The target was a response regulator from Methanoregula sp., possibly a single domain of it.

Target sequence: MTEKTVLIVEDEGLIALHLTETLENRRFRIIGTVHSGEMALQTLEKSQKPDLIIMDIGLTGSLDGIETARKIRQQYTIPIIFLTAYSDKNRMEKAKELSAVEYLIKPVTEEDLLTAIRNALDMPKP

Starting nanobody, numbered sequentially: DVQLQASGGGSVQAGGSLRLSCVASQNLSSNYIMGWYRQVPGSQRERVALIGGDVTRYAGSVEGRFTISRDNAKNSIYLQMNNLKPEDSAVYYCRALDMRSYWGQGTQVTVSS

A model of the two together, with the target as the first chain:
């Protein structure tokens, strides 16, 4: 079986480290961690395409997570899991317009993360 | 392509110390994740320590004994290993996780009783 690959798009170091630890413990392969939507788009153009993207919905910089996802959907169908806070209600409503998207409210538990990944990848329950 | 060069391994008696170094061939973003992993023959590679920005994380088996640090000016990370035990014997690999995952060649650490 080929390990599923993940790109992490997150500008908070603690969250990125937590995701890396959690996913590696479950035999996912992290192909990259980037801190902006611009770098996520660059990674998709220049590097191996991941099976899954985990992305902070409230990215800072010129592209937030929603606009980044819209640009990704112009060329790719890679599943996206958004990480969001309750304060991001407007972004969460906009995220419902995108296909192949799941979301999780921070703080993210391992159990909720794995469930969202299984749903996004259409994987059977262990 | 980024190349990582790990060094500083060697043989020590239990209770001793070693400091591992890992130099990247070019500047990586200051927010990328770097870390140390180790492997004994026949086992899976084990995550030892991670650093991302100013945040560090350690495997439970090394917490309190090992310290990861970064010197961005030298494109380097380090692993200070204190109070070494025979079970710490392994090949140690450094890793940089940025737009791609990069692995260094290993450096052998051997701790004798």
């Amino acid at each position: 079986m080929t390990e599923k690959t993940v790109l992490i798009v997150e500008d908070e170091g603690l969250i990125a480290l937590h995701l890396t630890e959690t996913l590696e413990n479950r035999r996912f392969r992290i192909i990259g961690t980037v801190h902006s939507g611009e770098m996520a788009l660059q990674t998709l153009e220049k590097s191996q395409k991941p099976d899954l993207i985990i992305m902070d919905i409230g990215l800072t910089g010129s592209l937030d997570g929603i606009e980044t996802a819209r640009k990704i959907r112009q060329q790719y169908t890679i599943p996206i899991i958004f990480l969001t806070a309750y304060s991001d209600k407007n972004r969460m409503e906009k995220a419902k317009e995108l296909s192949a998207v799941e979301y999780l409210i921070k703080p993210v538990t391992e159990e909720d993360l794995l469930t969202a990944i299984r749903n996004a990848l259409d994987m059977p329950k262990p | 392509d980024v190349q990582l060069q790990a060094s500083g391994g060697g043989s020590v008696q239990a209770g001793g110390s070693l400091r591992l170094s890992c130099v990247a061939s070019q500047n990586l973003s200051s927010n990328y994740i770097m870390g140390w992993y180790r492997q004994v023959p026949g086992s899976q590679r084990e995550r030892v320590a991670l650093i991302g920005g100013d945040v560090t994380r350690y495997a439970g088996s090394v917490e309190g004994r090992f310290t990861i640090s970064r010197d961005n000016a030298k494109n380097s990370i380090y692993l200070q290993m204190n109070n070494l035990k025979p079970e710490d014997s392994a090949v140690y690999y450094c890793r940089a996780l940025d737009m791609r995952s990069y692995w260094g060649q290993g450096t052998q650490v051997t701790v004798s009783s």

The structures and binding effects reported here came from prediction, not measurement.

The first trial put leucine in place of the binder's Ile33 (CDR1) and tyrosine in place of Arg95 (CDR3). The predicted effect on binding was strongly negative. Ile33 had rested on the target's Ala16, Leu17 and Thr33, while Arg95 had formed a salt bridge to target Glu24 and a hydrogen bond to the Ile30 backbone. Tyrosine could not supply that charge, and no reliable pose emerged.

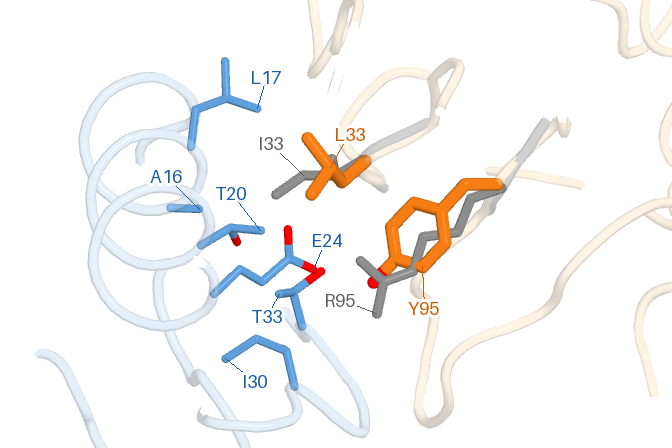
Leu33 and Tyr95 on the earlier pose near target Leu17 and Glu24, with old side chains gray, new ones orange and target residues blue. The close-ups each come from a single predicted structure, whose polar contacts are dashed; the text goes by what most predictions agree on, which may be fewer bonds.

Relative to the incumbent, still the starting design, tryptophan in place of Ile33 and leucine in place of Met99 (CDR3) made a far poorer predicted binder. Met99 had lain against target Val34, Met39, Gln42 and Thr43. A bulky ring or a shorter, branched chain may have fitted badly, but the complex was too uncertain to tell.

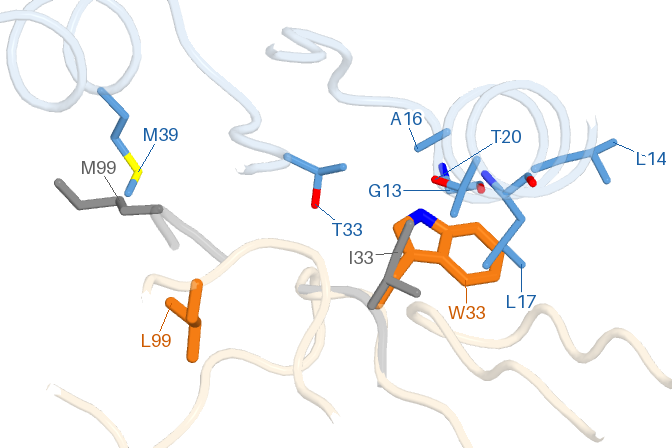
Trp33 and Leu99 on the earlier pose near target Ala16, Leu17 and Met39.

With tyrosine in place of Arg57 (CDR2) and asparagine in place of Asp98 (CDR3), predicted binding went down sharply. Arg57 had touched target Glu21, and Asp98 had bonded backbone to backbone with target Thr33. Asparagine could in principle keep that bond, and without a dependable pose the loss went unexplained.

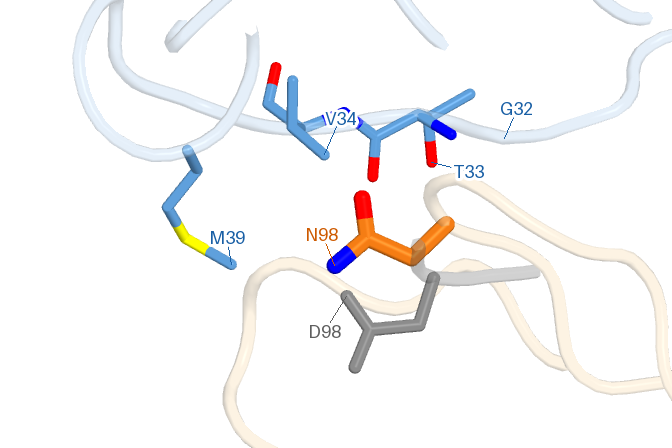
Asn98 on the earlier pose near target Thr33 and Val34.

The next trial had arginine in place of Leu50 and leucine in place of Gly52, both in CDR2. Predicted affinity fell steeply. Leu50 had covered target Leu17 and Glu21, while Gly52 only grazed Leu17. Charge and bulk may have crowded this helix face, though the variant's placement was unresolved.

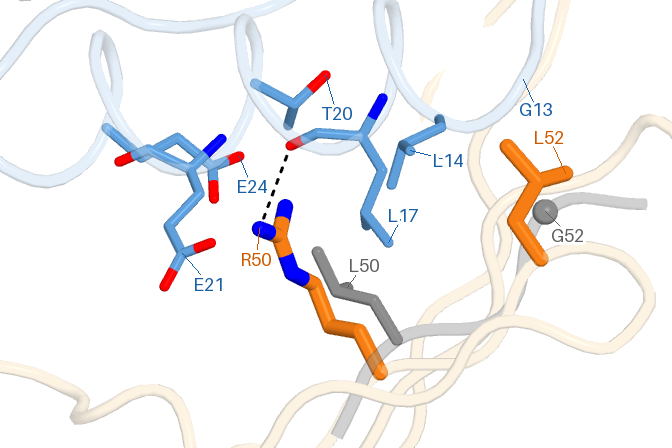
Arg50 and Leu52 near target Leu14, Leu17 and Glu21.

Lysine in place of Gly52, with serine in place of Arg95, greatly weakened the predicted association and left no trustworthy pose. Serine could not reproduce the salt bridge to target Glu24, and lysine again filled the space by target Leu17. Either could have been responsible.

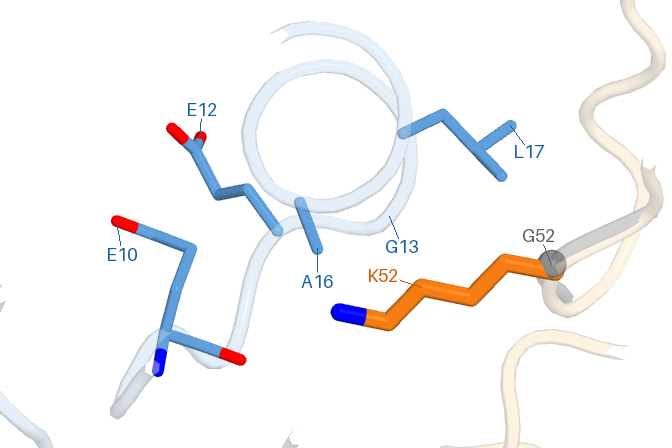
Lys52 on the earlier pose near target Glu12, Gly13 and Leu17.

What serine in place of Leu97 and lysine in place of Arg100, both in CDR3, did to predicted binding was reduce it severely. Leu97 had sat on target Ile30, Gly32 and Thr33, whereas Arg100 only brushed Ile31 and Ser47. The pose became uncertain, plausibly through loss of leucine's nonpolar cover.

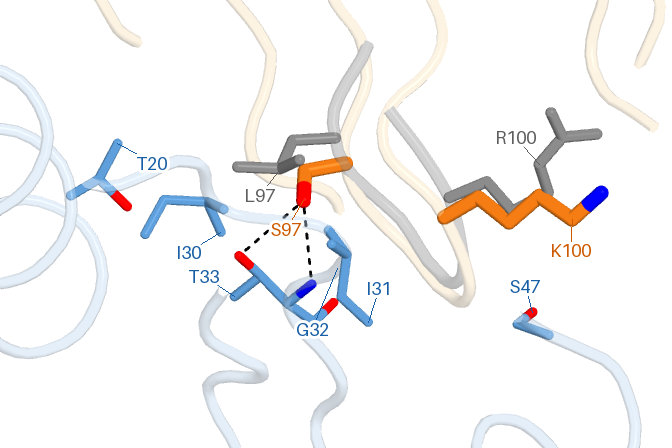
Ser97 and Lys100 near target Ile30, Thr33 and Ser47.

The predicted effect of tyrosine in place of Ser29 (CDR1) and alanine in place of Val55 (CDR2) was positive. Ser29 had scarcely reached target His35, but the ring lay against both His35 and Met39. Alanine kept valine's contact with target Leu14 and gave up Leu17. The added aromatic surface may have helped, though neither mutation was tested alone. Both were carried forward.

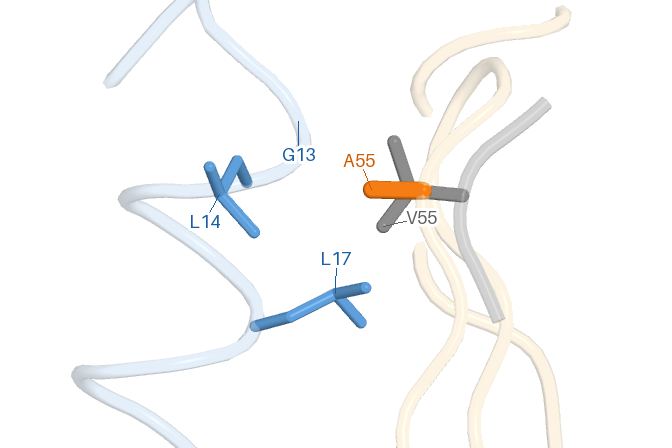
Ala55 in place of valine near target Leu14 and Leu17.

Relative to this new incumbent, leucine in place of Arg57 and glutamate in place of Ser101 (CDR3) made a better predicted binder. In that model Arg57 had touched target Leu17 and formed a salt bridge with Glu21; leucine traded the bridge for packing across Leu17, His18 and Glu21. Ser101 had by then only skimmed target Ile30 and Ile31, whereas glutamate paired with target Arg29. These gains apparently outweighed the lost bridge and Leu97's lost contact with target Gly32. Both mutations were kept.

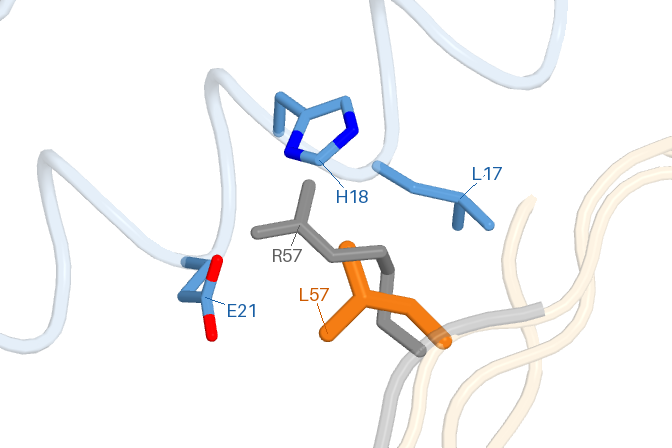
Leu57 in place of arginine near target Leu17, His18 and Glu21.

With phenylalanine in place of Leu97 and aspartate in place of Glu101, predicted binding went far down. The ring gained target Thr20 and kept Thr33, but lost Ile30 and the backbone hydrogen bond to Thr33. Aspartate, presumably too short, made no bridge to target Arg29. Binder Arg95 also lost its bond to the target's Ile30 backbone, and a new contact between binder Asn31 and target His35 did not compensate.

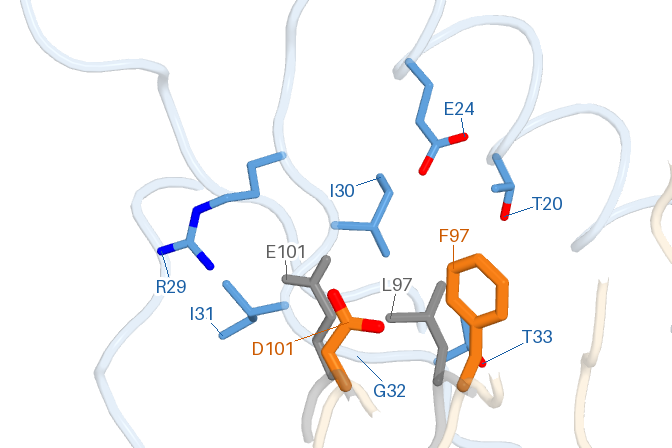
Phe97 and Asp101 near target Thr20, Arg29 and Ile30.

Another trial put glutamate in place of Leu57 and lysine in place of Arg100. Predicted affinity dropped. Glu57 still touched target Leu17 and Glu21, but lost His18 and brought its negative charge close to that of Glu21. Lys100 stayed as peripheral as arginine had been, so repulsion seemed the likelier cause.

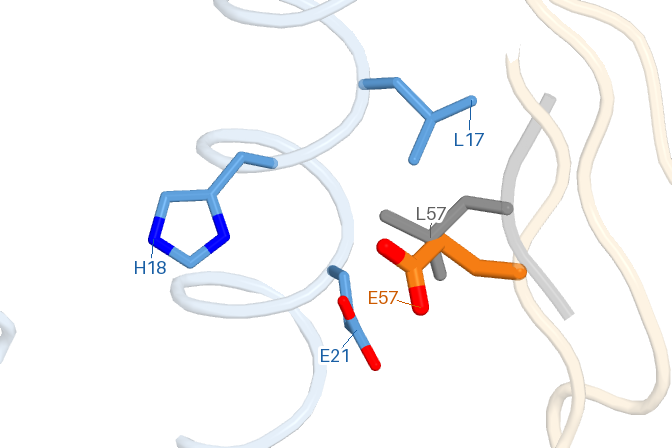
Glu57 near target Leu17, His18 and Glu21.

Glycine in place of Ala55, with lysine in place of Glu101, markedly weakened the predicted association. Glycine removed the methyl group that had met target Leu14, and lysine reversed the charge that had paired with target Arg29. Both were plausible costs, but no credible pose was available to check them.

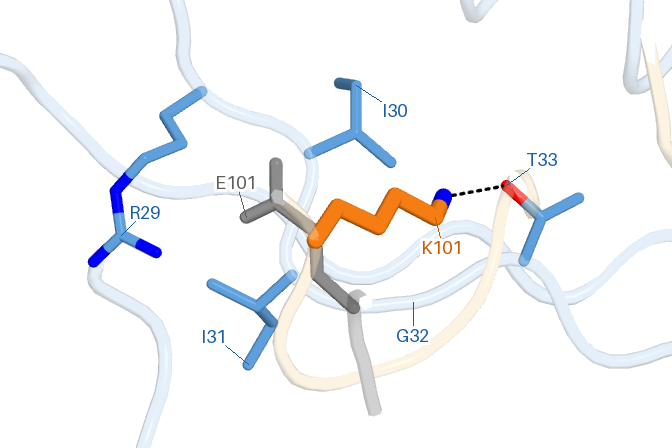
Lys101 near target Arg29 and Ile31.

What serine in place of Tyr32 (CDR1) and tryptophan in place of Leu97 did to predicted binding was improve it. Tyr32 had contacted target Thr33, Val34 and His35, hydrogen bonding to the last; serine made no lasting contact. Tryptophan spread across target Thr20, Ile30, Gly32 and Thr33, and hydrogen bonded to the Ile30 backbone, while binder Arg95 lost its own bond there. A broad ring bearing an NH donor probably suited this patch, although serine's share was unknown. This variant became the incumbent.

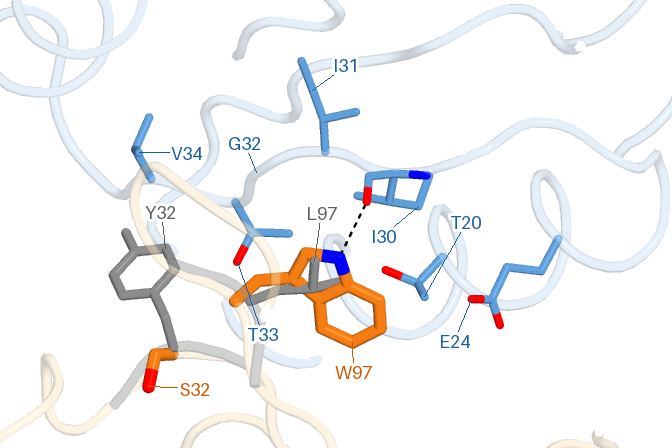
Trp97 and Ser32 near target Thr20, Ile30, Thr33 and Val34.

The predicted effect of tryptophan in place of Leu50 and tyrosine in place of Trp97 was heavily negative, with no settled pose. Leu50, by then against target Leu17 and Thr20, may have had no room to grow. Tyrosine lacked the ring NH suited to the target's Ile30 backbone.

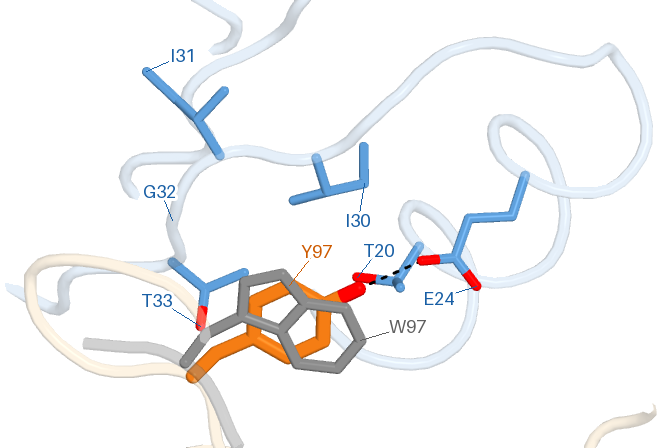
Tyr97 near target Thr20, Ile30 and Thr33.

Relative to the incumbent, isoleucine in place of Leu57 and tyrosine in place of Glu101 made a much poorer predicted binder. Glu101 had held both the bridge to target Arg29 and a backbone bond to Ile31. Tyrosine removed the charge, and isoleucine's branching may have disturbed packing around target His18, but the pose was too doubtful to say.

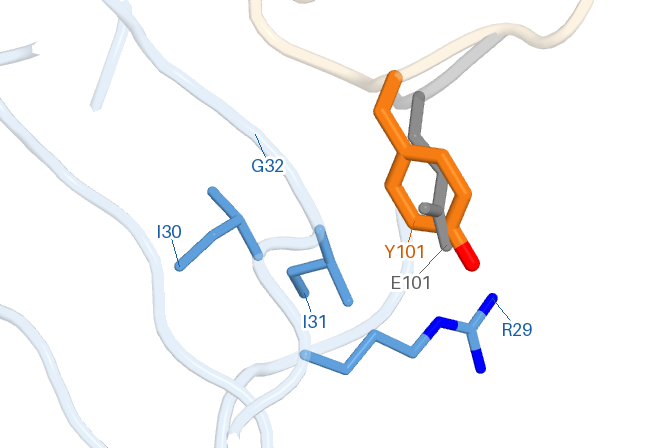
Tyr101 on the earlier pose near target Arg29 and Ile31.

With valine in place of Ala55 and serine in place of Glu101, predicted binding went down a long way. Both mutations restored starting residues, yet this variant had no convincing pose. Serine gave up the bridge to target Arg29 and valine added bulk by target Leu14, so what the original design had tolerated seemingly depended on the other positions.

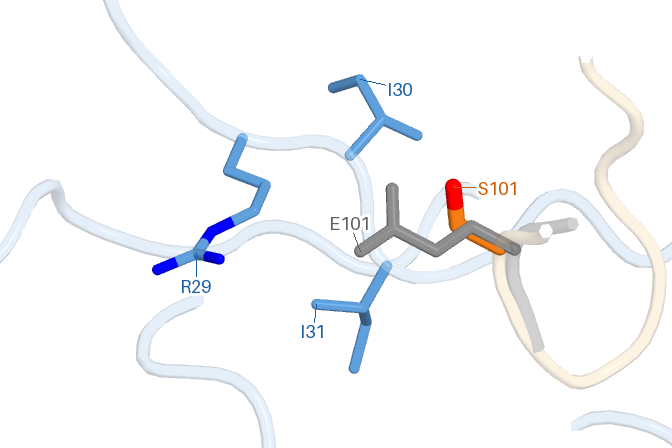
Ser101 near target Arg29, Ile30 and Ile31.

Histidine in place of Tyr29 and aspartate in place of Trp97 came next. Predicted affinity was far lower. His29 kept the packing on target His35 and added a hydrogen bond to it. Asp97 hydrogen bonded to target Thr33 and still touched Gly32, and binder Arg95 regained the target's Ile30 backbone. However, tryptophan's coverage of Thr20 and Ile30 was gone, suggesting that polar bonds could not replace it.

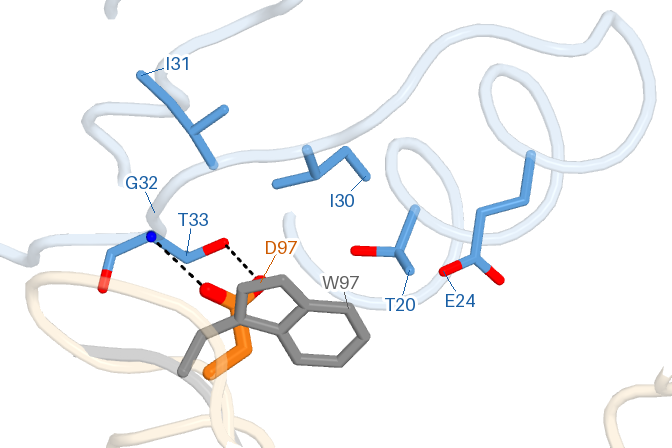
Asp97 near target Thr20, Ile30 and Thr33.

The best design carried Tyr29, Ser32, Ala55, Leu57, Trp97 and Glu101. It was predicted to bind far better than the start, through a confidently modelled interface.

Final sequence: DVQLQASGGGSVQAGGSLRLSCVASQNLYSNSIMGWYRQVPGSQRERVALIGGDATLYAGSVEGRFTISRDNAKNSIYLQMNNLKPEDSAVYYCRAWDMREYWGQGTQVTVSS

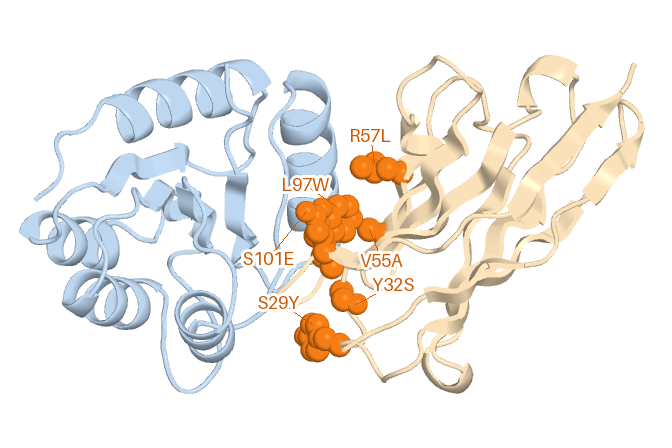
The final complex, with the target pale blue, the binder pale orange and the changed side chains as orange spheres.

The predictions favored nonpolar binder residues along the target helix from Leu14 to Glu21: Ile33, Leu50, a small Ala55 and Leu57. Target Glu24 was held by Arg95 and the framework's Tyr37 and Arg47. Along target residues 29 to 33, the best design offered tryptophan at 97, backbone bonds from 98 and 101, and a glutamate at 101 long enough to reach Arg29. Binder Tyr29 covered target His35, and Met99 met target Gln42 and Thr43.

Because mutations came in pairs, the cautions were inferences. The predictions argued against an acid at 57, small polar residues or single rings at 97, bulk at 50 or 52, and replacing Ile33, Arg95 or Glu101.